Mutating a minibinder against PTS sugar transporter subunit IIB

The target is a bacterial PTS sugar transporter subunit IIB.

Target sequence: MKFQAMCSSGLGSSFLVEMNIKQALENIGLTDFEVSHSDIGGATKNDADVFIVGRDLEDATKEFTPRIVLNSIIDKEELEEKLRAFLQENGQI

Starting binder: SPSLKEEAEAYEKEAERLAKDPEKPGHMKPLVELYRLMAELYKNPEKFKNEEDAKRFLREHGKGLEGYPNLKILFMKMFREVLARQ

Predicted complex (target, then binder):
């Protein structure tokens, strides 16, 4: 399953979210995954199986589905909880 | 591609936007501080010649990142990217 973080261009925050996704998926125990990051301007909706975005990009990413919207991109507990819920709902765990 | 100066200005602008956001002021403070440190890195790349320069800078100015080790990791990543562009 492929996960992609998307953030505003030029700031490196999508790399932060990517790193946090990898750590969360390992904590959850998922073993068959890929994680990438992209600026929103360089992304297409076929780039991943699920997109992870901050709330300030929620309107701009409405066509990138399925997606997880984070209230705080630095809150690792929020991210792990939302990833676990998504994976449970999709029968991955 | 943006220059280092243009990227520094983008970090400063985003830090200011986040600091003034009425919905995010308290819990986003560590990210605001990171972006301000990033702006200093991009404005003054000559001050960051090696890993020790960057680590010393974080010790002296990065107290607002305590409890957020991944923000320090991101700072070090961007330091390495700036260094590679020199």
């Amino acid at each position: 399953m492929k996960f992609q973080a998307m953030c505003s261009s030029g700031l490196g925050s999508s790399f932060l979210v990517e790193m946090n996704i990898k750590q969360a998926l390992e904590n959850i125990g998922l073993t068959d995954f890929e994680v990438s990051h992209s600026d929103i301007g360089g992304a297409t909706k076929n780039d991943a199986d699920v997109f992870i975005v901050g709330r300030d990009l929620e309107d701009a990413t409405k066509e990138f589905t399925p997606r997880i919207v984070l209230n705080s991109i630095i809150d690792k507990e929020e991210l792990e909880e939302k990833l676990r819920a998504f994976l449970q709902e999709n029968g991955q765990i | 591609s943006p220059s280092l100066k243009e990227e520094a200005e983008a970090y400063e602008k985003e830090a200011e936007r986040l600091a003034k956001d009425p919905e995010k002021p308290g819990h986003m403070k560590p990210l605001v501080e990171l972006y301000r440190l990033m702006a200093e890195l991009y404005k003054n790349p000559e001050k960051f010649k090696n890993e020790e320069d960057a680590k010393r800078f974080l010790r002296e100015h990065g107290k607002g990142l305590e409890g957020y080790p991944n923000l320090k990791i991101l700072f070090m990543k961007m330091f390495r990217e700036v260094l590679a562009r020199q």

All structures and effects here are computed predictions of the binding interface, not measurements.

Step 1. The variant with glutamate in place of Pro30 and valine in place of Leu31 behaves in the model as a badly compromised binder. The original residues, in the binder's second helix, both rest on target Ile74, and Leu31 also reaches target Ile73. The variant has no reliable placement, perhaps because a charge and a shorter side chain suit this greasy patch poorly. The starting design remains the baseline.

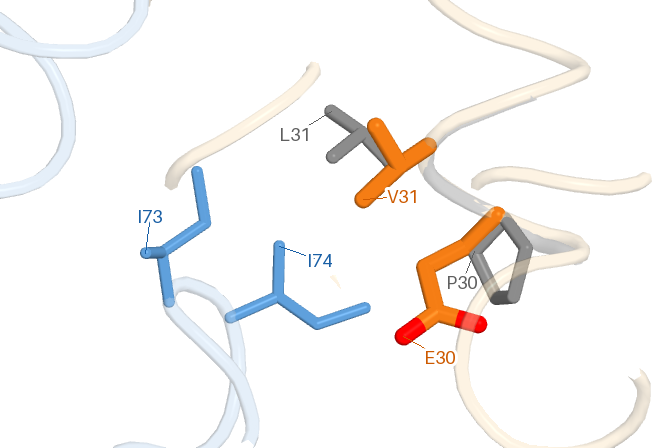
Glu30 and Val31 overlaid on the earlier pose near target Ile73 and Ile74, with old side chains gray, new ones orange and target residues blue. Dashes in these pictures mark polar contacts in a single prediction; the discussion ignores those that don't recur across predictions.

Step 2. Aspartate in place of Lys20, with glutamate in place of Lys77, leaves the binder much weaker in the prediction. Lys20 has no consistent partner, while Lys77, in the fourth helix, lies against target Phe15. No convincing complex emerges. Glutamate may cover that ring less well, though either charge reversal could be responsible. Neither is kept.

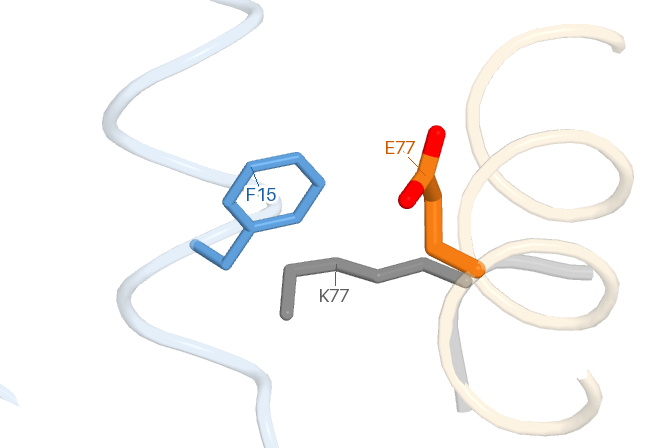
Glutamate in place of Lys77, overlaid on the earlier pose by target Phe15.

Step 3. Phenylalanine in place of Met28, with valine in place of Leu71, is predicted to impair binding severely. In the baseline, Met28 meets target Ser72 and Leu71 meets target Leu16, but the variant's position is uncertain. A rigid ring may fit worse than flexible methionine, or valine may fall short. Both are dropped.

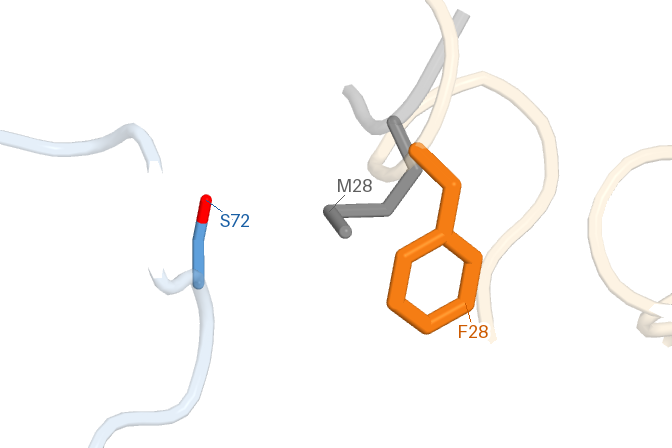
Phenylalanine in place of Met28, overlaid on the earlier pose by target Ser72.

Step 4. Checked in silico, glutamine in place of Glu7 with tyrosine in place of Lys24 looks like a large upgrade. Glu7, in the first helix, has no regular contact, whereas Gln7 hydrogen-bonds to the backbone of target Gly10. Loop residue Lys24 only grazes target Asp56 and Asn71, while Tyr24 lies against target Arg55. An amide can donate a hydrogen bond and a neutral ring suits arginine, so either could help. This becomes the baseline.

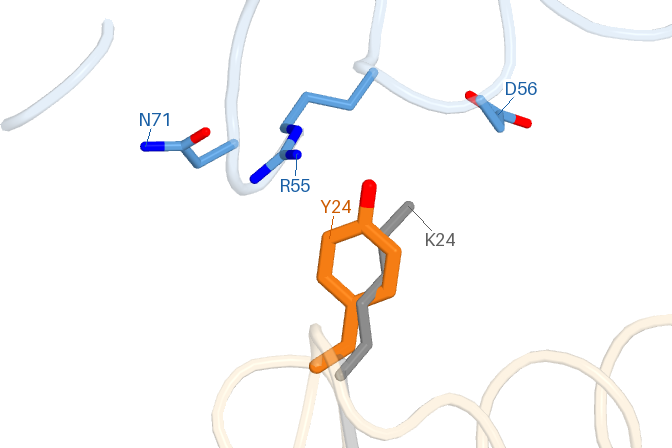
Tyrosine in place of Lys24, with target Arg55, Asp56 and Asn71.

Step 5. The variant with leucine in place of Gln7 and glutamine in place of Tyr35 is modelled as a severely compromised binder, with no dependable pose. Leucine's side chain cannot reproduce the hydrogen bond to target Gly10, and glutamine removes a second-helix ring that touches target Leu11. Either loss could matter, and the baseline stands.

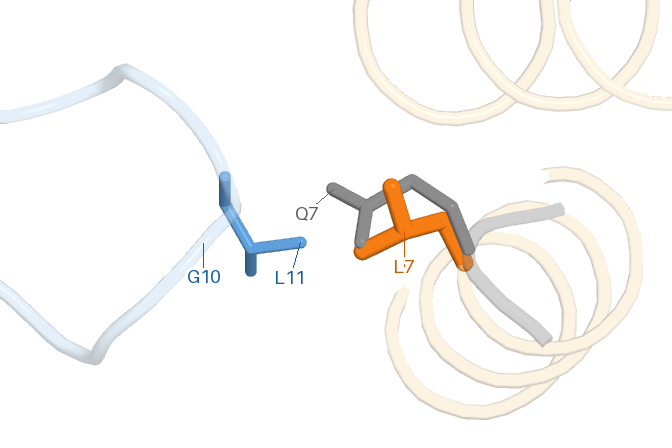
Leucine in place of Gln7, overlaid on the earlier pose by target Gly10 and Leu11.

Step 6. Proline in place of Glu23, with phenylalanine in place of Ile73, leaves a far weaker predicted binder. Glu23 forms a salt bridge with target Arg55, which Pro23 merely brushes. Phe73 keeps the contact with target Met19 and adds target Phe15, while binder Leu71 gains target Ile74. The extra packing may not repay the lost polar bond in the loop. The pair is discarded.

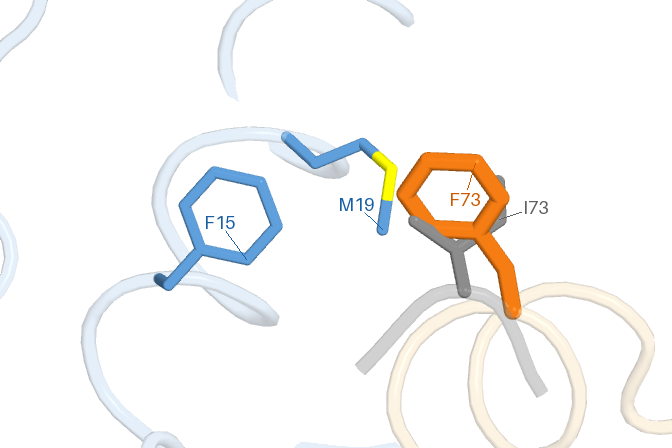
Phenylalanine in place of binder Ile73, with target Phe15 and Met19.

Step 7. Phenylalanine in place of both Tyr42 and Leu74 improves computed binding. Position 42 has no lasting contact before or after. In the fourth helix, Leu74 rests only on target Gly12, whereas Phe74 spreads over target Gly12, Ser13, Phe15 and Leu16. Glycine leaves room for a broad ring, so this is the likelier source of the gain, although it is not tested alone. Both mutations enter the baseline.

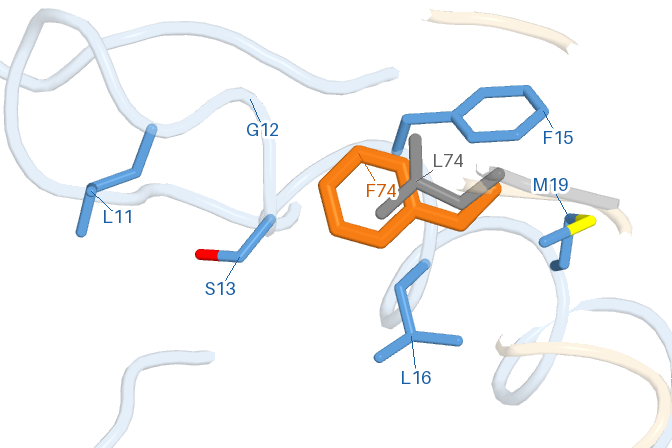
Phenylalanine in place of Leu74, with target residues including Gly12, Ser13, Phe15 and Leu16.

Step 8. In silico, valine in place of Gln7 with lysine in place of Tyr24 looks like a major downgrade. Val7 loses the hydrogen bond to target Gly10. Tyr24 only skims target Asn71 in this baseline, but lysine puts a positive charge close to target Arg55. Repulsion and the missing bond plausibly both contribute, so Gln7 and Tyr24 stay.

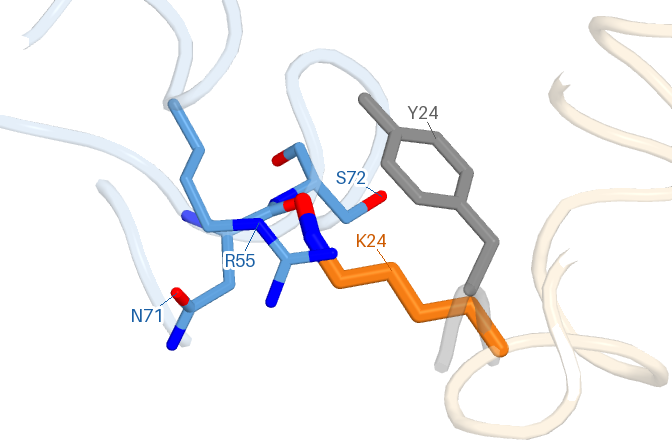
Lysine in place of Tyr24, with target Arg55, Asn71 and Ser72.

Step 9. The variant with histidine in place of Tyr35 and tryptophan in place of Lys77 behaves computationally as a heavily compromised binder. Tyr35 lightly touches target Leu11, Ser13 and Ile73, and Lys77 leans on target Phe15. The model cannot place the variant with confidence. Tryptophan may be too bulky, or histidine may support the interface less well. Neither carries forward.

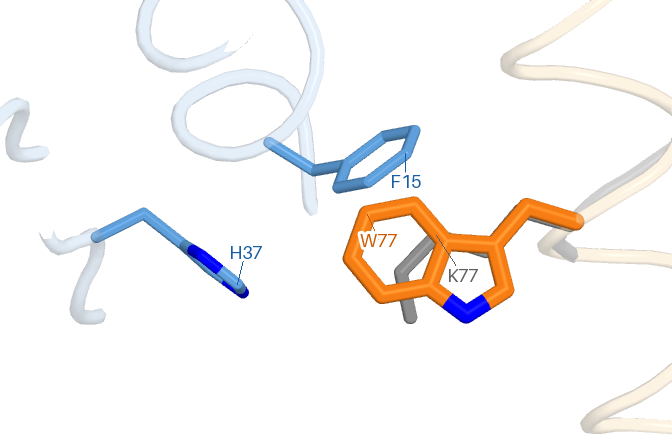
Tryptophan in place of Lys77, overlaid on the earlier pose by target Phe15 and His37.

Step 10. Leucine in place of Tyr11, with arginine in place of Lys77, leaves the binder far weaker by prediction, and without a trustworthy pose. Tyr11, in the first helix, both rests on target Leu11 and hydrogen-bonds to its backbone. Leucine has no polar group for that bond, which may matter more than the conservative swap beside target Phe15. The baseline is unchanged.

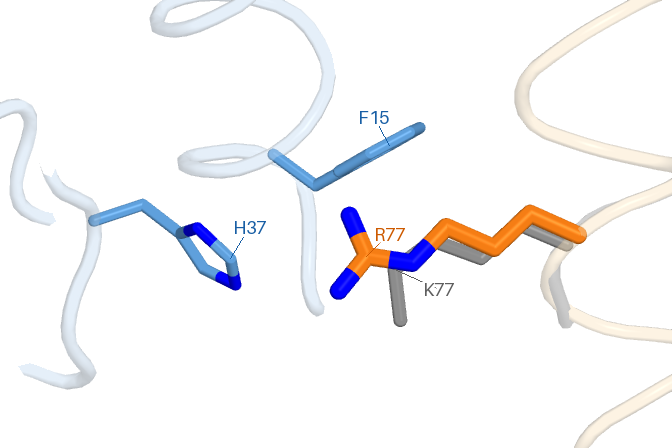
Arginine in place of Lys77, overlaid on the earlier pose by target Phe15 and His37.

Step 11. Methionine in place of Phe74, with arginine in place of Lys77, is expected to impair binding sharply. Met74 still meets target Gly12 and Ser13 but gives up target Phe15 and Leu16. Arg77 keeps target Phe15 and adds a hydrogen bond to target His37. The contacts point to the missing ring, though arginine is not cleared. Both are set aside.

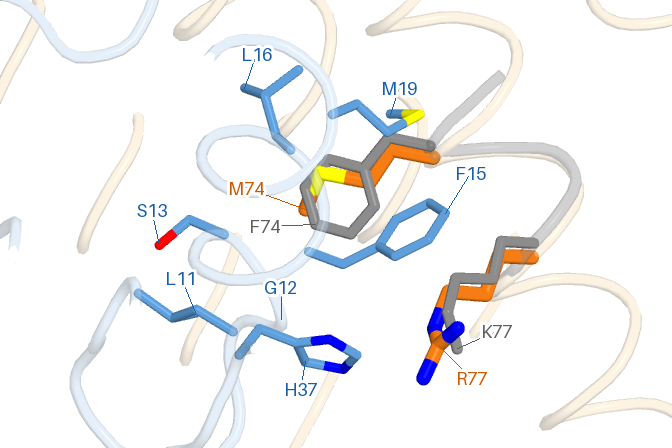
Met74 and Arg77, with target residues including Gly12, Ser13, Phe15, Leu16 and His37.

Step 12. Modelled together, threonine in place of Glu23 and lysine in place of Met78 look like an upgrade. Glu23 makes only a glancing contact with target Arg55 in this baseline, whereas Thr23 hydrogen-bonds to it through both backbone and side chain. Lys78, in the fourth helix, just reaches target Leu11, where methionine has no stable contact. The short hydroxyl side chain probably anchors the loop better. The pair becomes part of the baseline.

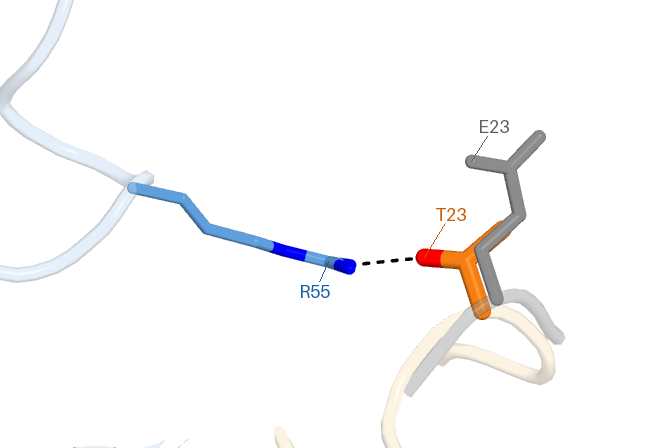
Threonine in place of Glu23, with target Arg55.

Step 13. The variant with phenylalanine in place of Ala10 and tyrosine in place of Phe74 is a greatly compromised binder in the calculation, with no settled position. Ala10 sits at the edge of target Leu11, where a ring may crowd. Tyr74 would bring a hydroxyl into the largely nonpolar site spanning target Gly12 to Leu16. The two effects cannot be separated, and neither mutation stays.

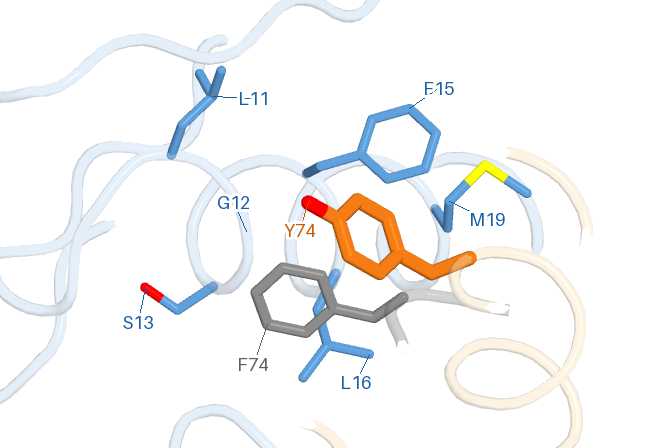
Tyrosine in place of Phe74, with target residues including Gly12, Ser13, Phe15 and Leu16.

Step 14. Arginine in place of Tyr11, with proline in place of Glu14, leaves predicted binding much weaker. Both positions still touch target Leu11, Arg11 keeps the backbone hydrogen bond, and the acid near target Asp56 is gone. Binder Ile73 loses target Phe15, but the contacts explain little of the drop. Proline may distort the first helix. The baseline holds.

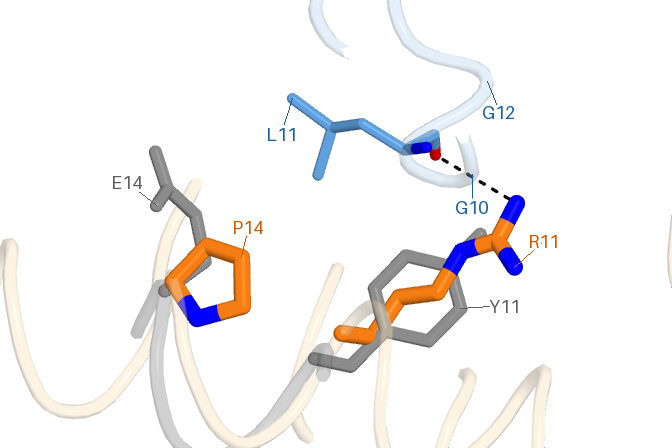
Arg11 and Pro14, with target Gly10, Leu11 and Gly12.

Step 15. Isoleucine in place of Leu31, with phenylalanine in place of Leu71, impairs modelled binding. Ile31 retains target Ile73 and Ile74, and Phe71 adds target Ile74 to the existing contact with target Leu16. Binder Arg17 gains a salt bridge and Tyr24 a hydrogen bond, both to target Asp56. However, Pro30 loses target Ile74 and Asn70 loses its bond to target Gln23, suggesting that the new shapes shift the fit. Both leucines remain.

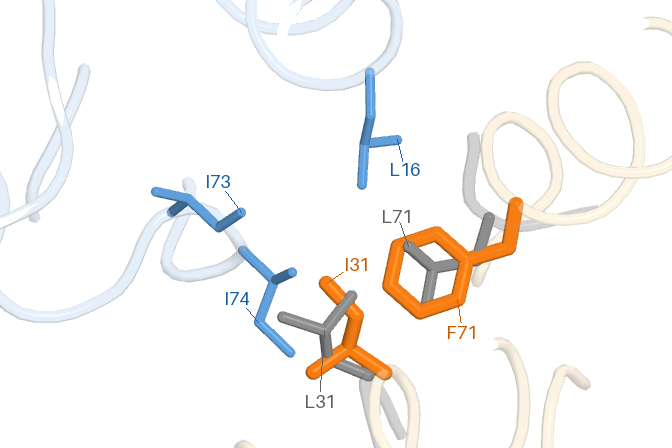
Ile31 and Phe71, with target Leu16, Ile73 and Ile74.

Step 16. Checked computationally, proline in place of Arg17 with leucine in place of Asn70 looks like a steep downgrade. Pro17 gives up a faint contact with target Asp56 and may strain the first helix. Leu70 keeps target Met19 and adds target Leu16, but forfeits asparagine's hydrogen bonds to target Asn20 and Gln23. Binder Leu71 gains target Ile74, while binder Ile73 loses target Phe15 and Met19. This polar edge probably favors an amide, and the pair is rejected.

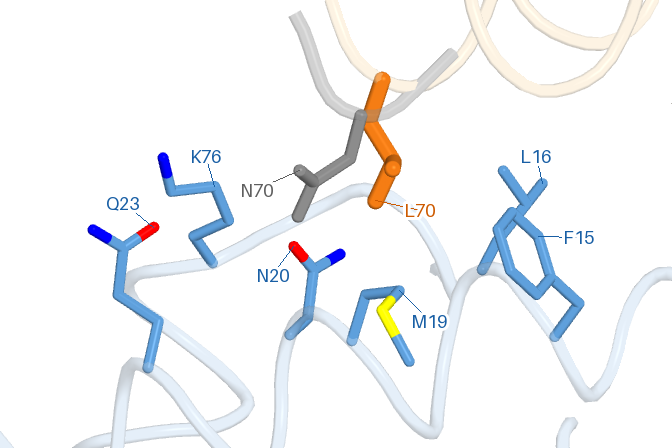
Leucine in place of Asn70, with target residues including Leu16, Met19, Asn20 and Gln23.

The best design is the baseline from step 12, carrying Gln7, Thr23, Tyr24, Phe42, Phe74 and Lys78. It is predicted to bind far better than the start, with a confidently modelled interface.

Final binder: SPSLKEQAEAYEKEAERLAKDPTYPGHMKPLVELYRLMAELFKNPEKFKNEEDAKRFLREHGKGLEGYPNLKIFFMKKFREVLARQ

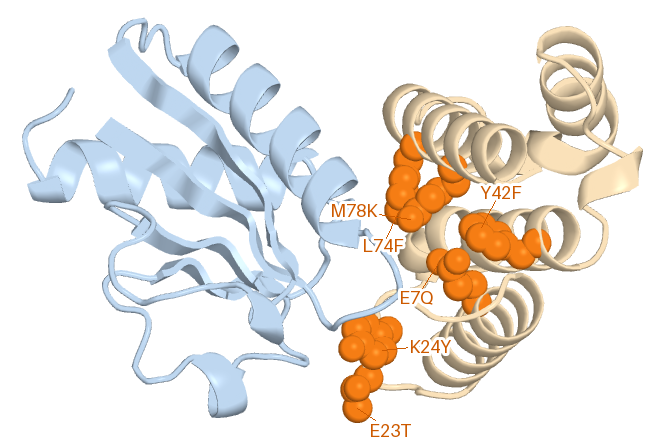
The final complex, with the target pale blue, the binder pale orange and side chains that differ from the start as orange spheres.

The predictions favor a nonpolar center. Binder Phe74 covers target Gly12, Ser13, Phe15 and Leu16, flanked by Leu71 on target Leu16, Ile73 on target Phe15 and Met19, and Lys77 on target Phe15. Binder Pro30 and Leu31 cover the target's Ile73 and Ile74, with His27 and Met28 at target Ser72.

Around that center they favor hydrogen-bonding side chains: Tyr11 at the backbone of target Leu11, and Asn70 at target Asn20 and Gln23. Target Arg55 is met by an acid, a hydroxyl and a ring, namely binder Asp21, Thr23 and Tyr24. Gln7 belongs to a favored pair, although its bond to target Gly10 is not evident in the final model.

Since every mutation comes paired, the cautions are inferences. The predictions disfavor positive charge beside target Arg55, new prolines in the first helix or at binder position 23, nonpolar replacements for Gln7, Tyr11 or Asn70, and resizing Leu71 or Phe74. Added contacts alone do not make a better predicted binder when established ones are lost.